A proline on a surface loop marked one end of the binding site on General stress protein 69 from Micrococcus. From there the site ran across nonpolar patches bordered by arginines and lysines.

Target sequence: MTSPLTDVTDLLTRRPLGSELQASGLGVGTARLGAFWQGRGVREGARTLEAALDLGVTLVDTADVYARGIAERLVGRAVATRPDVAVMTKAGLLKTPQALVAASRATGTRPSPSGLKTSAAAGRCFHPGYLRWALEGSLRRLRMEHIPVYLLHEPELSDVQDPQVVEAMTGFVREGLVGAWGVSTPDPQVAVAALDLPGTPWVQALAGPDHAALADRLTEHPRRGQAVLVGIGALGDGALVPELAERTGLPGSDVVVSLLDRAIVRMRPDAVLLGMSTAEHAVRNLARLRAGAPLLDGPTLERLLTPGEEPTA

Starting minibinder, 68 residues: DSDTKEILEVLLDILFDFYDFFIDNSDDDFDFEDIIEDFIELIKDLGKVYGIDPGEVIAFFKKYMKQR

A model of the two together, with the target as the first chain:
């Protein structure tokens, strides 16, 4: 049903994603849209999201923990008048006192609050009762009765393999509360295991320059054709685009398109996500995507990404 | 007690995030009343799970507001 992307040229064309969804091959990530302390504010986040949607993006990725729920509220507002936009959201990280209380009620334990301030130490909960509480919260914040795609957020391998977790998520699909489910993970082992989930799992996996081995494992997986694979982190860290732009003399938007094309060629995902910090960045990057193929070819980009090498021009 | 401090500090950060949200976006169609109701329920639930009563929340917020 779903054919993998082959390059950046069709990223804004609507395409099948799994059996039930039609959306663009490019999705907009929302992790950074509600960052008050960086002077960007919720208003700039809303403008950024709306610019991307107005320019043809019809896939949006968010999570209950992004800006402690504010990102989901922004997404809900932006998509209220755009029924052709598919939304992905996530749950499972214990990053708020509300989540701690909900996890305690579901598990009968008293989760440690030590991870509330330290992302690396964040607790996780995928107990069915917790997942239902988290889903109901996401439905409310998004102002939706149905979430197109619902993901376990950074699960461990044991969570993905837990029949109670699988049944809870499958149950939400059966109840009509979500359209499809899967995982979002930075862990290669978890990403590969998630392709073995029943039905048509959605898997968000790292697609950046440091993850070529993961891309090979995912493309070669026997069940690749049964999954929807979404590339995340294609641009690497926040320093990579400016660094490559300086070294090549190319505009940042050309570097962005080149890195997205690289991620697509290597991973052959069904969709890729792009994080956007401002409306100006969204406009510039999307205009560049529409203008055509990247100026920085694959072999040159690979040489630039290899430590100690210089471009051959 | 360190658990209580951590929970209250993050709860206060959440309150300021929502306050800044309403100040910056007064003409947005976000439901401020739902947020307040969620906050009130959370204080009750923290009492049940972590033994944090409303008096502790109030005292912590007063101390924090003086330091800011």
């Amino acid at each position: 049903m779903t054919s993998p992307l082959t390059d950046v040229t069709d990223l804004l064309t609507r395409r099948p994603l799994g059996s039930e969804l039609q959306a663009s091959g490019l999705g907009v990530g929302t992790a950074r849209l509600g960052a008050f302390w960086q002077g960007r504010g919720v208003r700039e986040g809303a403008r950024t999201l709306e610019a991307a949607l107005d320019l043809g993006v019809t896939l949006v990725d968010t999570a209950d923990v992004y800006a402690r729920g504010i990102a989901e509220r922004l997404v809900g507002r932006a998509v209220a008048t755009r029924p052709d936009v598919a939304v992905m959201t996530k749950a499972g990280l214990l990053k708020t006192p509300q989540a701690l209380v909900a996890a305690s009620r579901a598990t009968g334990t008293r989760p440690s609050p030590s991870g509330l301030k330290t992302s690396a130490a964040a607790g996780r909960c995928f107990h069915p009762g917790y997942l239902r509480w988290a889903l109901e919260g996401s439905l409310r914040r998004l102002r939706m009765e149905h979430i197109p795609v619902y993901l376990l957020h950074e699960p461990e391998l044991s969570d993905v393999q837990d029949p109670q977790v699988v049944e809870a998520m499958t149950g939400f699909v059966r109840e009509g509360l979500v359209g499809a489910w899967g995982v979002s993970t930075p862990d290669p082992q978890v990403a590969v295991a998630a392709l073995d989930l029943p039905g048509t799992p959605w898997v968000q996996a790292l697609a950046g320059p440091d993850h070529a081995a993961l891309a090979d494992r995912l493309t070669e997986h026997p069940r690749r054709g049964q999954a929807v694979l979404v590339g995340i982190g294609a641009l690497g860290d926040g320093a990579l685009v400016p660094e490559l732009a300086e070294r090549t003399g190319l505009p940042g938007s050309d570097v962005v398109v080149s890195l997205l094309d690289r991620a697509i060629v290597r991973m052959r995902p069904d969709a890729v996500l792009l994080g956007m910090s401002t409306a100006e960045h969204a406009v510039r990057n999307l205009a560049r995507l529409r203008a055509g193929a990247p100026l920085l070819d694959g072999p040159t980009l690979e040489r630039l990404l290899t430590p100690g090498e210089e471009p051959t021009a | 007690d360190s658990d209580t401090k951590e929970i209250l500090e993050v709860l206060l950060d959440i309150l300021f995030d929502f306050y800044d949200f309403f100040i910056d976006n007064s003409d947005d169609d976000f439901d401020f009343e739902d947020i307040i109701e969620d906050f009130i329920e959370l204080i009750k639930d923290l009492g049940k799970v972590y033994g944090i009563d409303p008096g502790e929340v109030i005292a912590f917020f007063k101390k924090y507001m003086k330091q800011r």

The binder met this surface with two helices and the loop between them. All structures and changes in binding described here were computed, and none was measured.

The first trial combined two swaps in the binder's first helix, p.Glu6Lys and p.Asp24Val. Glu6 had rested against target Pro113, Ser114 and Lys117, while Asp24 made a backbone hydrogen bond to target Arg43. The predicted affinity exceeded that of the starting design, and both swaps were kept. Lys6 only grazed the target, but Val24 settled against target Val42 and Arg43. Added nonpolar contact may have helped, although neither swap was tested alone.

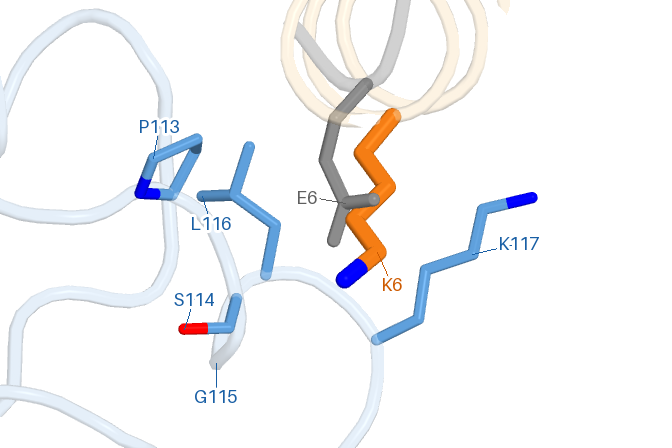
The p.Glu6Lys swap beside target Pro113, Ser114 and Lys117, with the old side chain gray, the new one orange and target residues blue. These views use one predicted model apiece and draw its polar contacts as dashes; the description keeps to bonds found in a majority of the models.

The second trial paired p.Ile7Val with p.Asp45Ile. Ile7 had touched target Pro97, Pro113 and Leu116; Asp45, in the second helix, met target Val101 and formed a salt bridge with Arg105. The pair probably impaired binding severely and was dropped. The variant could not be placed reliably on the target. A shorter nonpolar side chain, a lost charge pair or both could have been responsible.

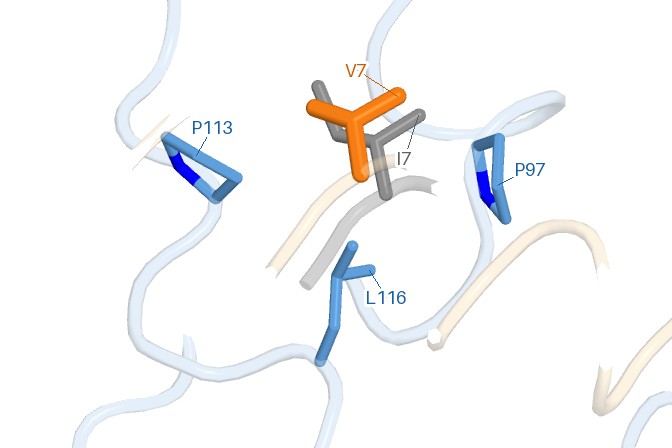
The p.Ile7Val swap, laid onto the earlier pose, with target Pro97, Pro113 and Leu116.

Next came p.Phe21Tyr, at a first-helix ring lying against target Ile70, Arg73, Leu74 and Arg77. Upon this swap, the complex was predicted to form more readily, and Tyr21 joined the best design so far. It touched target Val42, Ile70, Arg73 and Leu74. Tyrosine preserved the ring and added a hydroxyl, which plausibly suited a greasy patch with a polar rim, though no new hydrogen bond appeared.

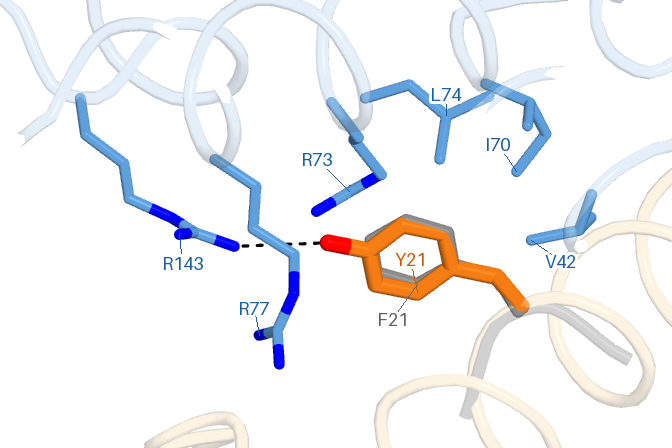
The p.Phe21Tyr swap among target Val42, Ile70, Arg73, Leu74 and Arg77.

The fourth trial made p.Asn25Ser in the loop and p.Tyr50His in the second helix. Asn25 had hydrogen-bonded to target Arg77; Tyr50 lay against target Leu100 and Arg110 and hydrogen-bonded to the backbone of Pro111. The computed affinity trailed far behind that of the best design so far, and both were discarded. No dependable pose emerged. Either shorter side chain might have fallen short of its partner.

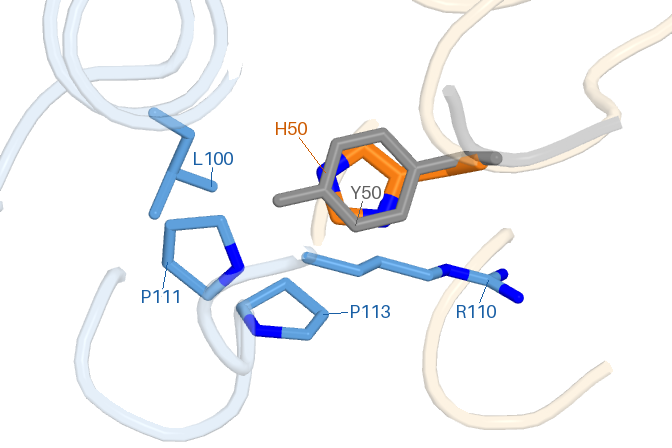
The p.Tyr50His swap near target Leu100, Arg110 and Pro111.

The fifth trial introduced p.Asp45Pro and p.Tyr50Arg, replacing the aspartate paired with target Arg105 and the ring beside target Leu100 and Arg110. Together they probably weakened binding greatly, and neither was kept. The binder's placement was uncertain. Proline could have distorted the helix while removing a salt bridge, and arginine could have been repelled by target Arg110.

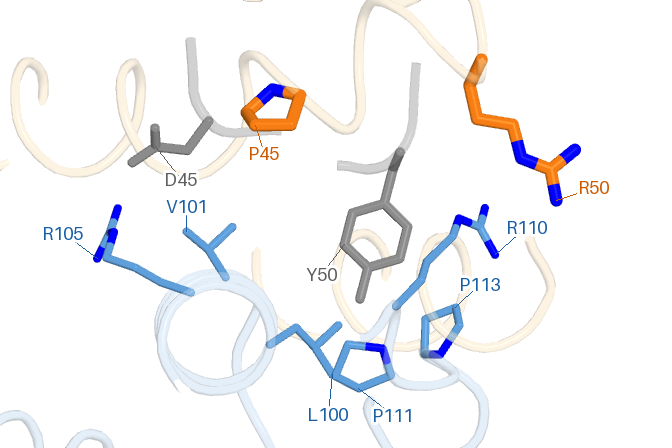
The p.Tyr50Arg and p.Asp45Pro swaps, laid onto the earlier pose, with target Leu100, Val101, Arg105 and Arg110.

In the sixth trial, p.Asp3Thr changed a residue leaning on target Pro113. Upon this swap, the modelled complex formed much less readily, so Asp3 stayed. Thr3 scarcely reached the proline, and binder Ile7 and Ile14 lost target Pro97 and Thr96, respectively. New contacts from binder Phe16 to target Phe36 and binder Phe18 to target Arg73 apparently did not compensate. Aspartate often stabilizes the start of a helix and may have steadied this end.

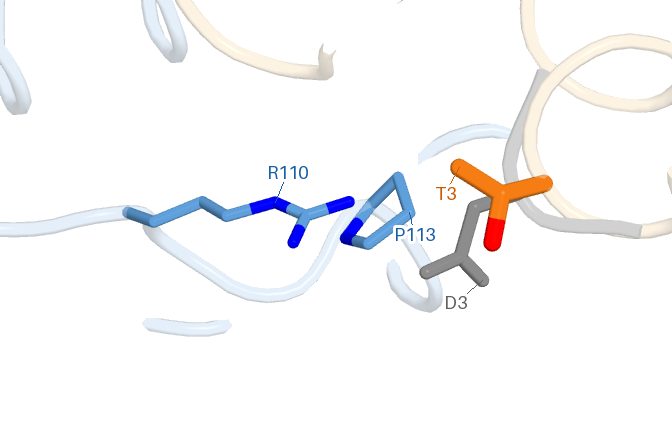
The p.Asp3Thr swap with target Arg110 and Pro113.

The seventh trial joined p.Ile14Val to p.Asn25Phe. Ile14, midway along the first helix, had touched target Arg68 and Thr96, and Asn25 hydrogen-bonded to target Arg77. The expected affinity surpassed that of the best design so far, and both were carried forward. Phe25 spread over target Val42, Ala46 and Arg77. Val14 retained target Thr96 and binder Asp13 picked up target Arg68, while binder Ile7 lost target Leu116. The ring's nonpolar coverage offered a likely explanation, but its share could not be separated.

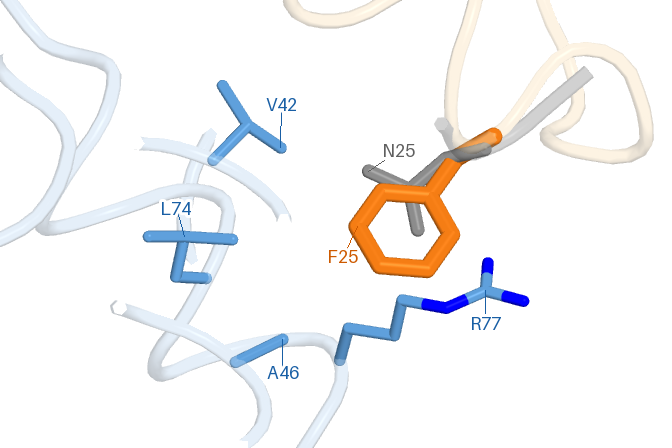
The p.Asn25Phe swap beside target Val42, Ala46, Leu74 and Arg77.

Then p.Lys6Ile replaced a lysine that now touched target Ser114. It probably made no real difference to binding and was not retained. Ile6 met target Pro113 and Leu116, suggesting that extra nonpolar contact at this edge was worth little.

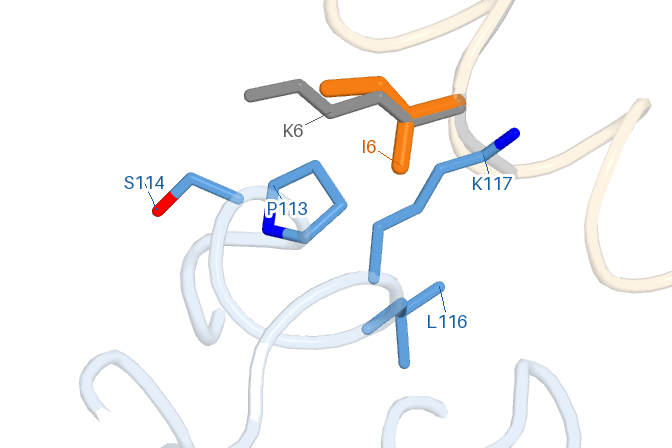
The p.Lys6Ile swap near target Pro113, Ser114 and Leu116.

The ninth trial, p.Ser2Glu, altered a first-helix residue with no lasting target contact. Upon the swap, the predicted complex formed about as readily, and Ser2 remained. Glu2 found no partner either, presumably lying too far from the target's positive charges.

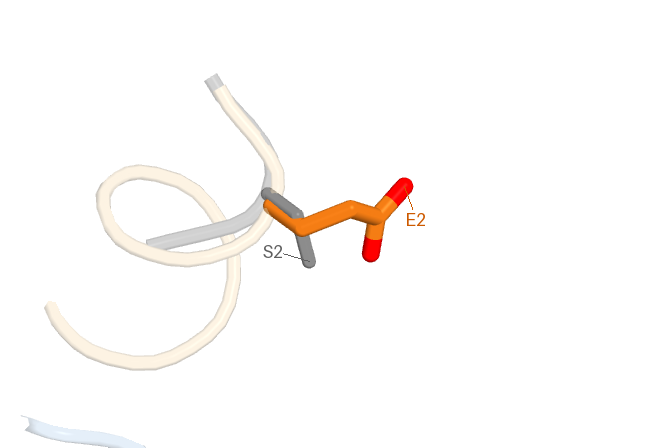
The p.Ser2Glu swap, with no target residue close enough to draw.

The tenth trial made p.Asp34Gly at a second-helix position that did not steadily touch the target. The computed affinity roughly equalled that of the best design so far, which stood. Gly34 also stayed clear, and binder Phe25 lost target Ala46, apparently at little cost.

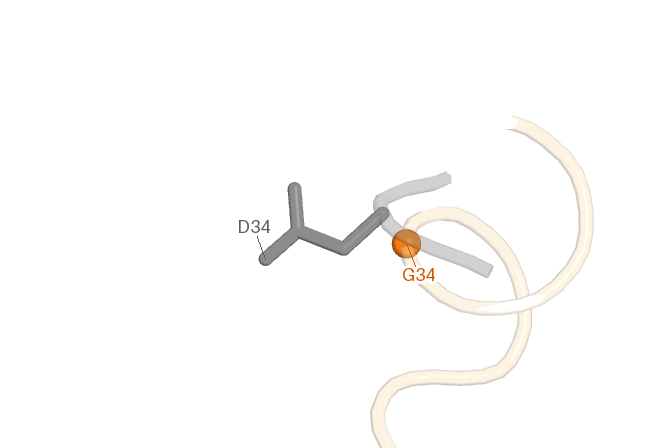
The p.Asp34Gly swap, with no target residue near enough to show.

The eleventh trial combined p.Val10Ala and p.Val49Ile. Val10, in the first helix, had sat among target Pro97, Leu116 and Lys117; Val49, in the second, touched target Ser104 and made a backbone hydrogen bond to Arg110. The pair probably left binding about unchanged and was not adopted. Ala10 lost target Lys117, which binder Lys6 picked up, while Ile49 reached target Val101, Ser104 and Arg110. Among other shifts, binder Asp27 lost its salt bridge to target Arg77. Gains and losses may have cancelled.

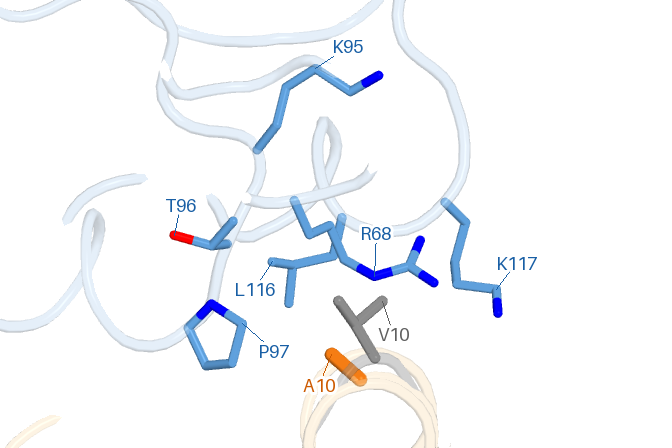
The p.Val10Ala swap among target Pro97, Leu116 and Lys117.

In the twelfth trial, p.Asp3Leu and p.Phe25Val replaced the aspartate on target Pro113 and the ring on target Val42, Ala46 and Arg77. Upon these swaps, the complex was expected to form far less readily, and both were rejected. Leu3 still touched the proline, but binder Ile7 lost target Pro97 and Pro113. Val25 gave up target Ala46 while gaining a backbone hydrogen bond to Arg77. As with Thr3, removing the aspartate may have unsettled the helix, though losing the ring could also have mattered.

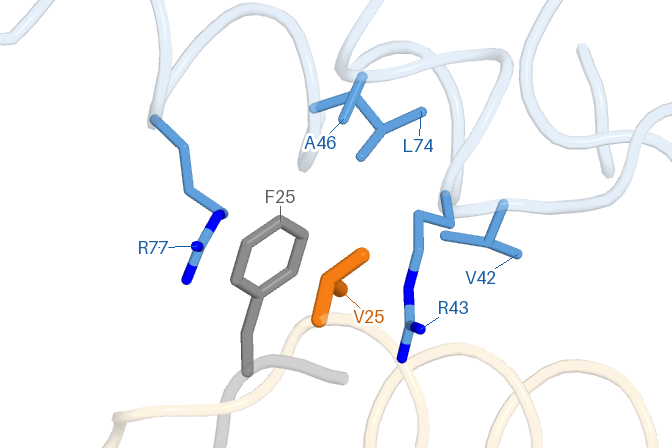
The p.Phe25Val swap beside target Val42, Ala46 and Arg77.

The thirteenth trial made p.Val10Asp and p.Val24Asp. Val10 had contacted target Pro97, Leu116 and Lys117, and Val24 target Gly39, Val42 and Arg43. The predicted affinity fell far below that of the best design so far, so both valines stayed. The binder shifted: Asp10 lost target Pro97, Asp24 touched target Gly41 and regained the backbone hydrogen bond to Arg43, and binder Glu9 lost its salt bridge to target Lys117. Charges were probably costly against these nonpolar spots, despite positive neighbors.

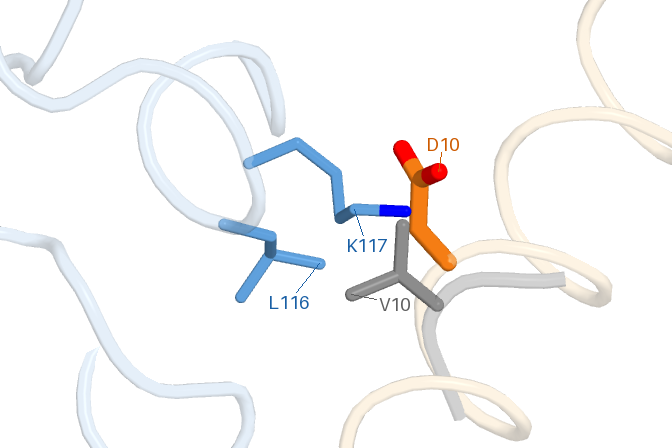
The p.Val10Asp swap with target Leu116 and Lys117, the old binder laid onto the new pose.

Next, p.Ile7Val accompanied p.Leu46Lys. Ile7 had touched target Pro97 and Pro113, and Leu46, in the second helix, target Val101. The pair probably impaired binding badly and was set aside. No trustworthy arrangement of the complex was found. Lysine seemed ill suited to a valine near arginines, but both variants carrying Val7 fared poorly, and neither isolated it.

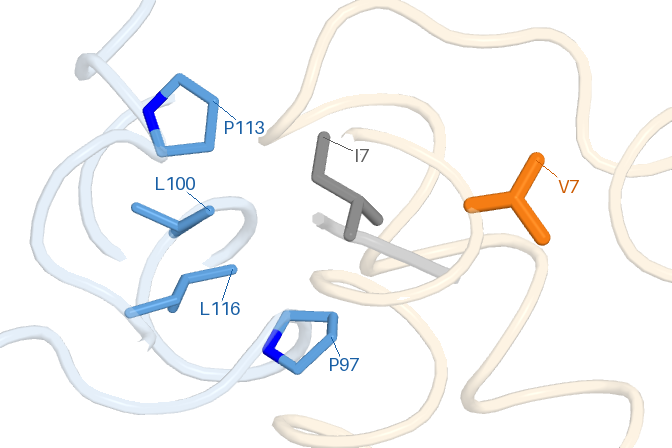
The p.Ile7Val swap, laid onto the earlier pose, near target Pro97, Leu100 and Pro113.

The fifteenth trial placed p.Asp17Glu and p.Ile23Pro in the first helix. Asp17 had formed a salt bridge with target Arg68 and touched Ile70, while Ile23 brushed target Gly39. Upon these swaps, the modelled complex formed much less readily, and neither was kept. Glu17 preserved the salt bridge but lost target Ile70, and Pro23 grazed target Arg43. Binder Ile7 and Tyr21 lost target Pro97 and Arg73, respectively. Proline may have disrupted the helix, although the longer glutamate could have contributed.

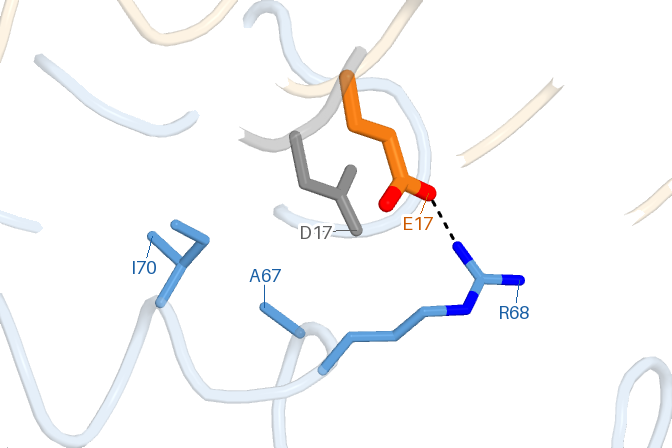
The p.Asp17Glu swap beside target Ala67, Arg68 and Ile70.

The best design overall came from the seventh trial and carried p.Glu6Lys, p.Ile14Val, p.Phe21Tyr, p.Asp24Val and p.Asn25Phe. It was predicted to bind far better than the start, with a confidently modelled interface.

Final sequence: DSDTKKILEVLLDVLFDFYDYFIVFSDDDFDFEDIIEDFIELIKDLGKVYGIDPGEVIAFFKKYMKQR

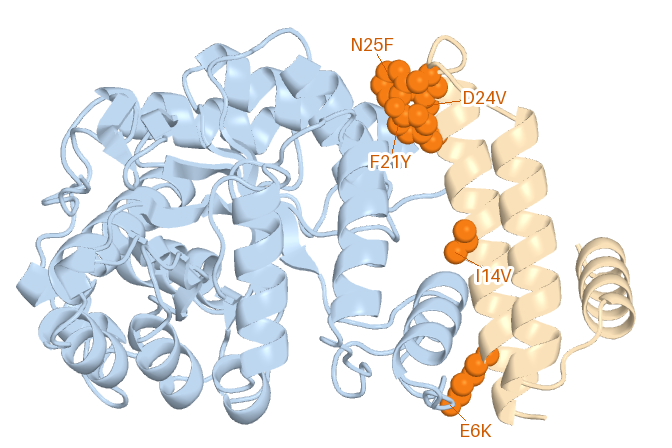
The final complex, with the target pale blue, the binder pale orange and side chains that differ from the start as orange spheres.

The predictions favored covering the target patch around Val42, Ile70 and Leu74 with aromatic and nonpolar side chains: binder Tyr21, Val24 and Phe25, of which only Tyr21 was tested alone. Near target Pro97 and Pro113, they favored keeping binder Asp3, Ile7 and a small nonpolar residue at position 10. Binder Leu46 and Tyr50 covered target Val101 and Leu100, while acidic binder residues 9, 17, 27, 28 and 45 paired with the surrounding positive charges. Binder positions 2, 6 and 34 tolerated the swaps tried. Mostly on the evidence of paired swaps, the predictions argued against prolines within helices, charges at nonpolar contacts and smaller side chains at binder positions 7, 25 and 50.